# Antibody Fv variants against autophagy-related protein 8d

The target is autophagy-related protein 8d: MAISSFKHEHPLEKRQAEAARIREKYPDRIPVIVERAEKSDVPDIDRKKYLVPADLTVGQFVYVVRKRIKLSPEKAIFIFVKNILPPTAAIMSAIYEEHKDEDGFLYMSYSGENTFGIFF

Starting Fv, numbered sequentially along each chain: VH: QVQLQQSGPRLVRPSQTLSLTCAISGDSISSSNAYWSWIRQSPSRGLEWLGRTSVSDSSSNDYAVSVKSRITVNPDTSRNQFTLQLNSVTPEDTALYYCARGDTSIPGFGPETIDYWGQGTLVTVSS VL: QSALTQPASVSGSPGQSITISCTGTSSGIGSGKFVNWYQQHPDKAPKVLLYEVNKRASGVSSRFSGSKSGNTASLTISGLQAEDQADYHCSSLDLLLGTVFGGGTKLTVL

Predicted structure:
């Protein structure tokens, strides 16, 4: 829905060039942009850009995001790709190949609420 | 080639702001191939990365969790220099402070290799 | 405490080979090729020795080599020389903590 802050601040050509260089130099890493979903009450994240190991699970990456925002253990967090809640056991490289943006980055948003709708 | 020249006070009182300046020659602070960092060294903690800044890509700025509530790294493009401000210092902030240039083959993402270090400034925090 | 563990000291005789270890976590050293080594002589700023695990910086002797296995990176110095006596620091990019350094290793050449 909302335009990514990263996409707003950086022209497509620059984002494409950066992602292409990363994939060429570090083929075992996934370039990921993490941003807070609009109207979420969880803390904002202090670092948006990550080079994530290709074999890391979604659940392991969610743990990293929780720690970066210092979220209390009792509070839930949900991380979405294109408004889809991926399974925590899914491998980040598989998510990347299926859902990477046209610029070559994988965009993920996080929220304290599961706003996906009917299931998950 | 690239040289980093530090300046700033060597004695700072507790609760004050530590301010250091790093002047760059042989490179531009606006270079897209470089990140500008502060690193400190003390006997009890060894080398400690504090933070980095990039003029060309501010989304790549990052600060160590331990100091992020108190630290600011400010580039000054007109003078080709950058500064460290560390607020509310205590004696535990006593350390040898280095400014540094981080070179990466992939601007904005990769781990920075520190290829140029300033001469170091020993800052003592005491009454 | 340091996120990366190094021995506090190691020693060797001229001509020998020595190895300095640097152990981290799966989210740090174990997660990629982002391991750097820095050499620091007394009263000097550190200087980069190796980067990306095993690549030597410009001007660094081929006596210095690096490797990584699992969560442990290693710096090996062959043909040990008196001028190798220095402190050695490893660093890595930790996915959770960002840039981290080891506690440093003092190498003594006997």
């Amino acid at each position: 829905m909302a335009i990514s802050s990263f996409k707003h601040e950086h022209p497509l050509e620059k984002r494409q060039a950066e992602a292409a260089r990363i994939r060429e130099k570090y083929p075992d890493r996934i370039p990921v942009i993490v941003e807070r979903a609009e109207k979420s009450d969880v803390p904002d994240i202090d670092r948006k850009k990550y080079l994530v190991p290709a074999d890391l699970t979604v659940g392991q990456f969610v743990y990293v995001v929780r720690k970066r925002i210092k979220l209390s253990p009792e509070k839930a967090i949900f991380i979405f790709v294109k408004n889809i809640l991926p399974p925590t056991a899914a491998i980040m490289s598989a998510i990347y190949e299926e859902h990477k943006d046209e610029d070559g980055f994988l965009y993920m948003s996080y929220s304290g609420e599961n706003t996906f709708g009917i299931f998950f | 080639q690239v040289q980093l020249q530090q300046s700033g006070p060597r004695l700072v009182r507790p609760s004050q702001t530590l301010s250091l300046t790093c002047a760059i020659s042989g490179d531009s602070i606006s270079s897209s191939n470089a990140y500008w960092s502060w690193i400190r060294q003390s006997p009890s903690r060894g080398l400690e990365w504090l933070g980095r800044t990039s003029v060309s890509d501010s989304s790549s700025n990052d600060y160590a969790v331990s100091v992020k509530s108190r630290i600011t790294v400010n580039p000054d493009t007109s003078r080709n220099q950058f500064t460290l401000q560390l607020n509310s210092v205590t004696p535990e902030d006593t350390a040898l402070y280095y400014c540094a240039r981080g070179d990466t083959s992939i601007p904005g993402f990769g781990p920075e290799t520190i290829d140029y270090w300033g001469q170091g400034t020993l800052v003592t925090v005491s009454s | 405490q340091s996120a990366l563990t190094q021995p506090a000291s190691v020693s060797g005789s001229p001509g020998q080979s020595i190895t300095i270890s640097c152990t981290g976590t799966s989210s740090g050293i174990g997660s990629g090729k982002f391991v750097n080594w820095y050499q620091q002589h007394p009263d000097k700023a550190p200087k980069v020795l190796l980067y990306e695990v095993n690549k030597r910086a410009s001007g660094v002797s081929s006596r210095f080599s690096g490797s990584k296995s699992g969560n442990t990176a290693s710096l090996t110095i062959s043909g040990l020389q008196a001028e190798d006596q220095a402190d050695y620091h490893c660093s890595s990019l930790d996915l959770l903590l960002g840039t981290v350094f080891g506690g440093g290793t003092k190498l003594t050449v006997l």

All structures and binding outcomes here are computed, and none has been tested by experiment.

## 1. Heavy-chain R52K and P107Y

Heavy-chain Arg52 sits near the like-charged target Arg47, and Pro107 grazes target Glu18 and Arg21. Per the model, binding moves downward from the start. No reliable pose emerges to explain why, and both mutations are dropped.

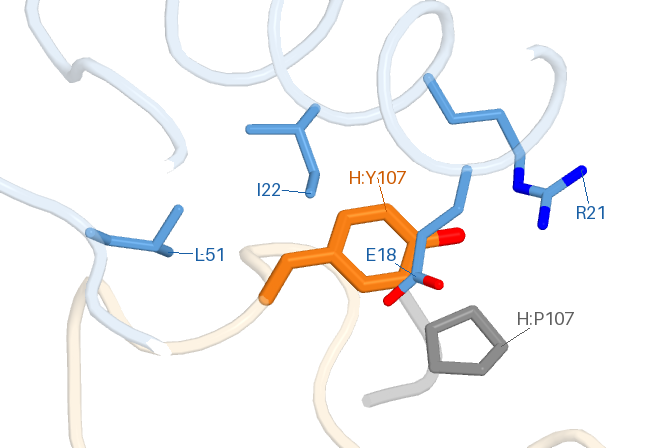
Heavy-chain P107Y overlaid on the earlier pose, with the old side chain gray, the new one orange, and target Glu18, Arg21, Ile22 and Leu51 blue. These views use one predicted model apiece and draw its polar contacts as dashes; a bond that most other predictions lack is treated as absent in the text.

## 2. Heavy-chain R52W

This mutation removes the positive charge beside target Arg47. Taken on its own, it appears to disfavor predicted binding and is dropped. The pose is uncertain, but arginine may have a structural role that outweighs any repulsion.

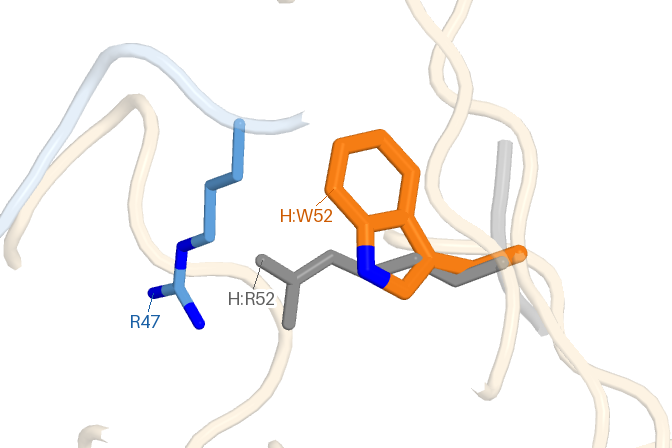
Heavy-chain R52W overlaid on the earlier pose, beside target Arg47.

## 3. Heavy-chain F109W

Heavy-chain Phe109, in CDR-H3, lies among target Glu18, Ile22, Lys49, Tyr50, Leu51 and Phe105. Carrying F109W, the binder is predicted to bind better than the start and becomes the best design so far.

Tryptophan keeps those neighbors, reaches target Pro31, Val32 and Ile33, and hydrogen-bonds to Glu18. Its larger ring probably fills this pocket between helix and strands more completely, while supplying a donor that phenylalanine lacks.

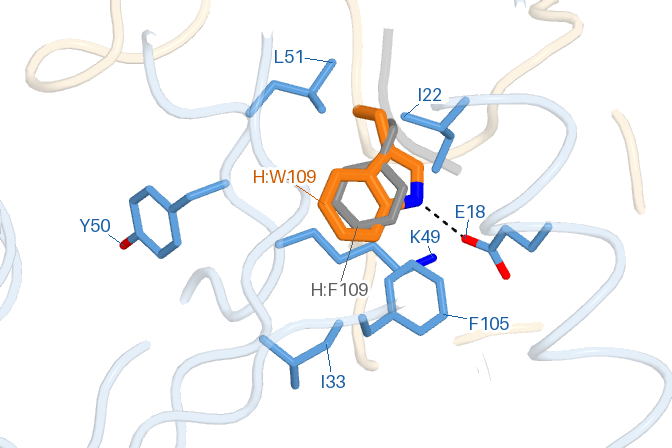
Heavy-chain F109W among target Glu18, Ile22, Ile33, Leu51 and Phe105.

## 4. Light-chain L93D

Light-chain Leu93, in CDR-L3, only brushes target Arg47. Modelled binding moves neither up nor down appreciably against the best design so far, so leucine stays. Aspartate forms a salt bridge with target Arg47, perhaps offset by lost heavy-chain contacts with target Arg21 and Arg68.

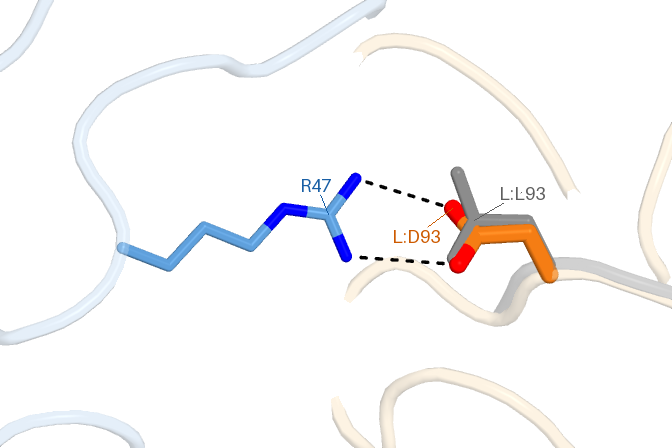
Light-chain L93D beside target Arg47.

## 5. Heavy-chain W109E and light-chain G32V

Heavy-chain Trp109 fills the pocket, while light-chain Gly32 has no consistent target contact. Together, the mutations appear to strongly disfavor predicted binding and are discarded. No dependable pose results. Putting a charge into a largely hydrophobic pocket is a plausible cause, though valine may contribute.

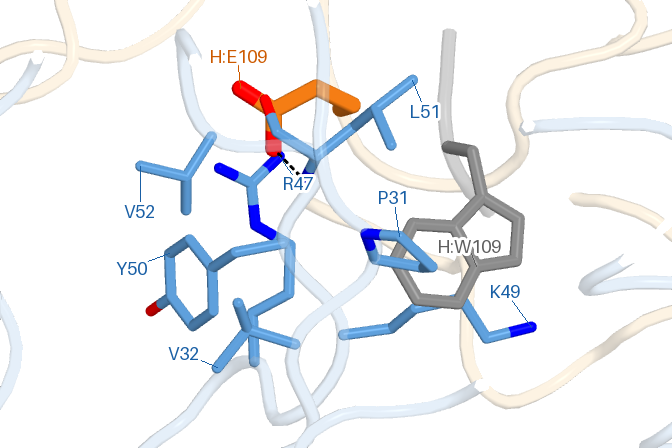
Heavy-chain W109E with target Pro31, Val32, Lys49, Tyr50 and Leu51.

## 6. Heavy-chain D57G and W109Y

Heavy-chain Asp57, in CDR-H2, forms a salt bridge with target Lys49, which also borders the binder's Trp109. Carrying both mutations, the binder is expected to bind far worse than the best design so far, and neither is kept. The pose is unresolved, so the cost could lie in the lost charge, a looser loop or a buried tyrosine hydroxyl.

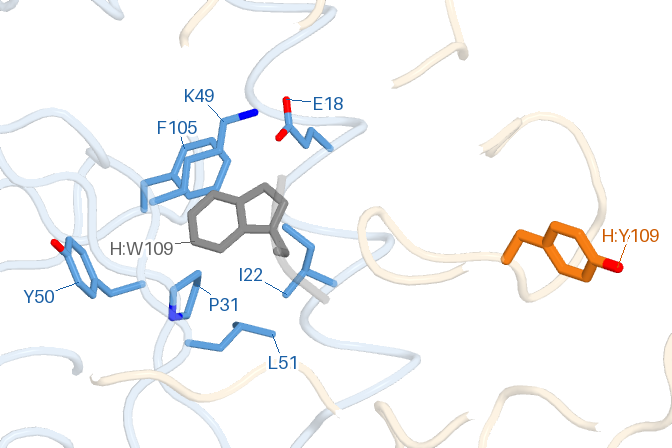
Heavy-chain W109Y overlaid on the earlier pose, among target Glu18, Ile22, Lys49 and Phe105.

## 7. Light-chain L96Q

Light-chain Leu96, in CDR-L3, rests against target Val64 and Lys67 and makes a backbone hydrogen bond to Arg68. Per the model, binding after L96Q moves downward, so leucine stays. Of those target contacts, glutamine retains only Lys67, suggesting that this helix prefers a nonpolar partner.

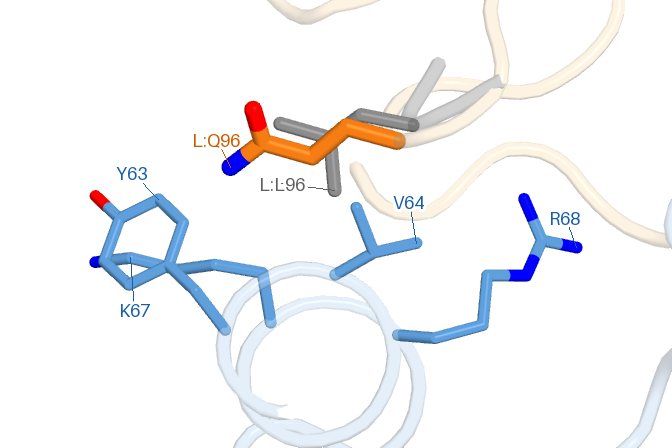
Light-chain L96Q with target Tyr63, Val64, Lys67 and Arg68.

## 8. Heavy-chain W109V

Heavy-chain Trp109 spans the pocket from target Glu18 to Ile33. Taken on its own, W109V appears to sharply disfavor predicted binding and is dropped. The model finds no convincing pose. Hydrophobicity alone seems insufficient without the ring's reach.

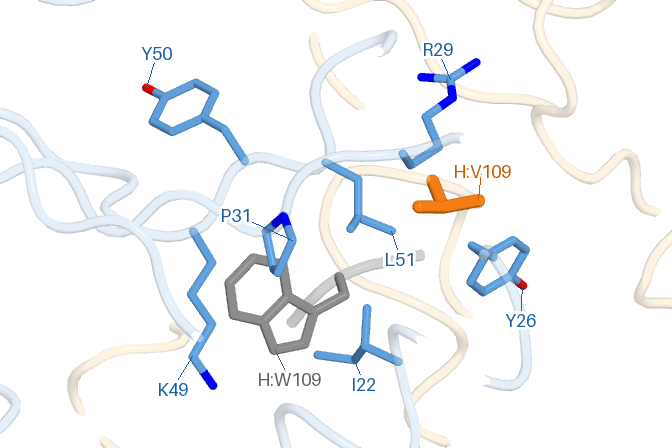
Heavy-chain W109V overlaid on the earlier pose, near target Ile22, Pro31, Lys49 and Leu51.

## 9. Heavy-chain S30T and S59Y

Heavy-chain Ser30, in CDR-H1, makes no lasting contact, while Ser59, in CDR-H2, touches target Phe6. Carrying both mutations, the binder is predicted to bind better and becomes the best design so far.

Heavy-chain Thr30 remains unengaged. Tyr59 lies against target Ser5, Phe6, Glu9, Ile33, Glu35, Lys48 and Lys49, hydrogen-bonding to Glu35 and the Phe6 backbone. That broader footprint may explain the gain, although neither mutation is tested alone.

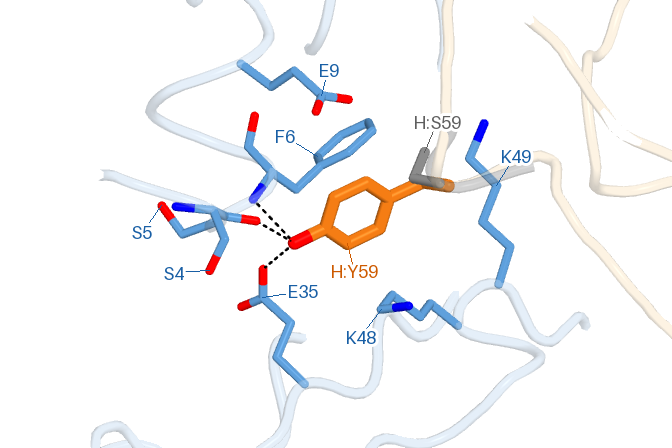
Heavy-chain S59Y among target Ser5, Phe6, Glu9, Glu35, Lys48 and Lys49.

## 10. Light-chain S31T

Light-chain Ser31, in CDR-L1, hydrogen-bonds to target Asp28. Modelled binding stays about level with the best design so far, and serine is retained. Threonine loses that bond and merely skims target Arg29, so the bond probably contributes little.

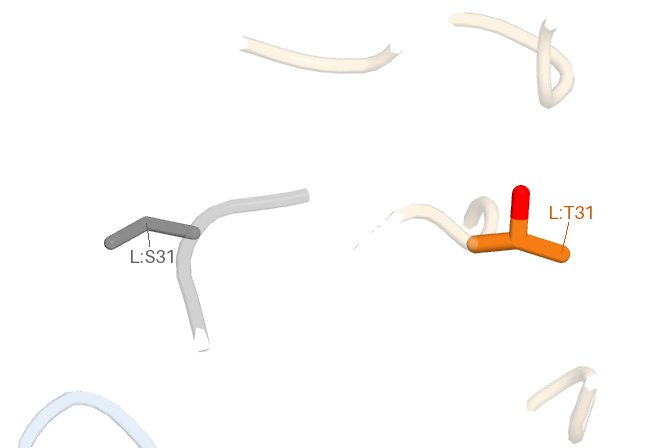
Light-chain S31T with the old binder overlaid on the new pose and no target residue near enough to draw.

## 11. Heavy-chain S56G and light-chain L93D

Heavy-chain Ser56 and light-chain Leu93 make glancing contact with target His10 and Arg47, respectively. Together, the mutations appear to favor predicted binding, and both are carried forward.

The pose shifts, and light-chain Asp93 pairs with target Arg29. In the heavy chain, Gly56 has no stable contact, Lys68 gains a salt bridge to target Asp46, Pro111 meets target Tyr26, and Asp57 loses its bridge to target Lys49. Since L93D was neutral in design 4, its value may depend on the pose, which a flexible glycine could help to change.

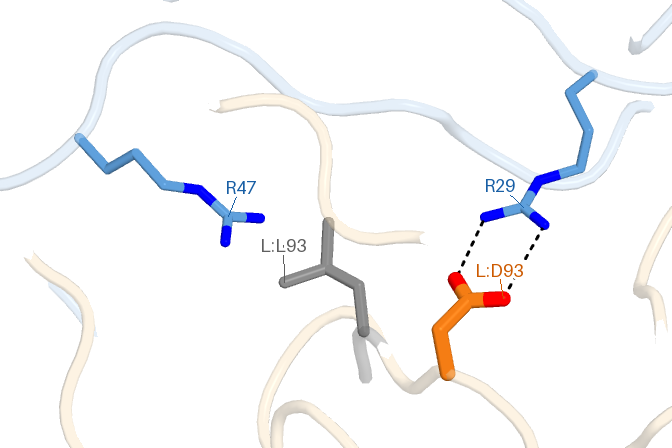
Light-chain L93D with target Arg29 and Arg47.

## 12. Light-chain G32E

Light-chain Gly32 lightly touches target Tyr26, Asp28 and Arg29. Carrying G32E, the binder is predicted to bind worse than the best design so far, so glycine stays. Glutamate forms a salt bridge with target Arg29 while light-chain Asp93 loses its own, suggesting that the two acids compete for one partner.

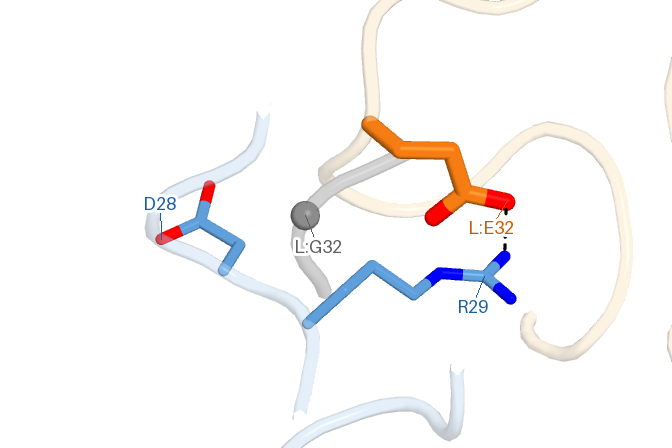
Light-chain G32E beside target Asp28 and Arg29.

## 13. Heavy-chain I106D and light-chain D93L

Heavy-chain Ile106, in CDR-H3, covers target Ile22 and Tyr26, and light-chain Asp93 pairs with target Arg29. Per the model, binding moves steeply downward, and both mutations are dropped.

Heavy-chain Asp106 gains salt bridges to target Arg21 and Lys25 but leaves Tyr26. Light-chain Leu93 touches target Arg47, and the Arg29 bridge is gone. The new charge pairs probably cannot repay these combined losses.

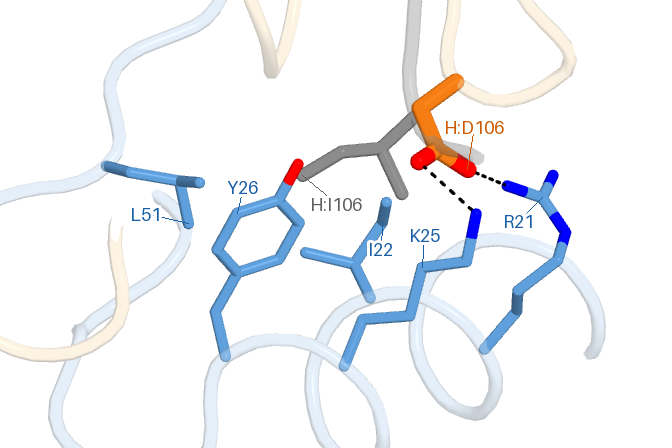
Heavy-chain I106D with target Arg21, Ile22, Lys25 and Tyr26.

## 14. Heavy-chain W109E and light-chain L95W

Heavy-chain Trp109 occupies its pocket, while light-chain Leu95 sits in a second hydrophobic site formed by target Tyr50, Val52, Pro53, Phe61 and Val64. As a pair, the mutations appear to heavily disfavor predicted binding and are discarded. No trustworthy pose remains. Glutamate also features in design 5 and could account for the loss, leaving the effect of L95W unknown.

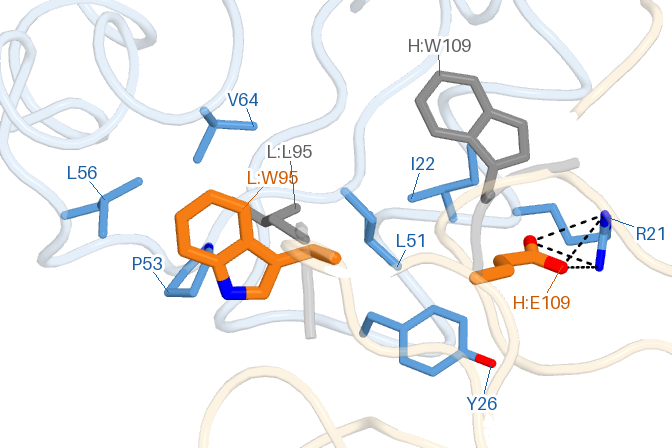
Heavy-chain W109E and light-chain L95W with target Ile22, Tyr26, Leu51, Pro53 and Val64.

## 15. Heavy-chain Y59G and I106D

In the shifted pose, heavy-chain Tyr59 has no persistent contact, while Ile106 covers target Ile22 and Tyr26. Carrying both mutations, the binder is expected to bind far worse than the best design so far, and neither is kept.

Heavy-chain Gly59 is likewise unengaged, and Asp106 pairs with target Arg21 but again loses Tyr26. The parallel with design 13 points toward I106D, without isolating it.

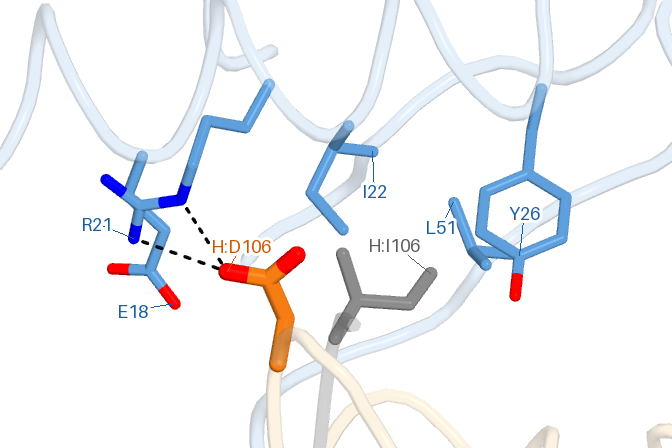
Heavy-chain I106D with target Glu18, Arg21, Ile22 and Tyr26.

## What the predictions favor

Design 11 is the best overall and is predicted to bind far better than the start. It carries heavy-chain S30T, S56G, S59Y and F109W, plus light-chain L93D.

Final sequence: VH: QVQLQQSGPRLVRPSQTLSLTCAISGDSITSSNAYWSWIRQSPSRGLEWLGRTSVGDSYSNDYAVSVKSRITVNPDTSRNQFTLQLNSVTPEDTALYYCARGDTSIPGWGPETIDYWGQGTLVTVSS VL: QSALTQPASVSGSPGQSITISCTGTSSGIGSGKFVNWYQQHPDKAPKVLLYEVNKRASGVSSRFSGSKSGNTASLTISGLQAEDQADYHCSSDDLLLGTVFGGGTKLTVL

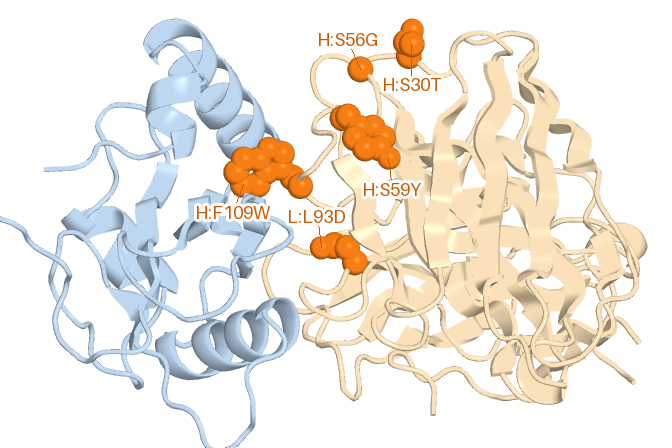
The final complex, with the target pale blue, the binder pale orange and side chains that differ from the start as orange spheres.

Above all, the predictions favor tryptophan at heavy-chain 109, filling the pocket around target Ile22, Leu51 and Phe105 and hydrogen-bonding to Glu18. Nonpolar side chains support it: heavy-chain Ile106 and Pro111 and light-chain Phe34 around target Tyr26, and light-chain Leu95 and Leu96 around target Val64 and Lys67.

Complementary charges complete the modelled interface. Heavy-chain Asp62 pairs with target Arg47 and Arg68, heavy-chain Lys68 with target Asp46, and light-chain Glu52 and Asp93 with target Lys25 and Arg29, respectively. Of these binder positions, only 93 is varied here.

The predictions argue against shrinking or charging heavy-chain Trp109, replacing heavy-chain Arg52, making light-chain Leu96 polar, or placing a second acid at target Arg29. A new salt bridge appears to be a poor trade when it costs hydrophobic packing.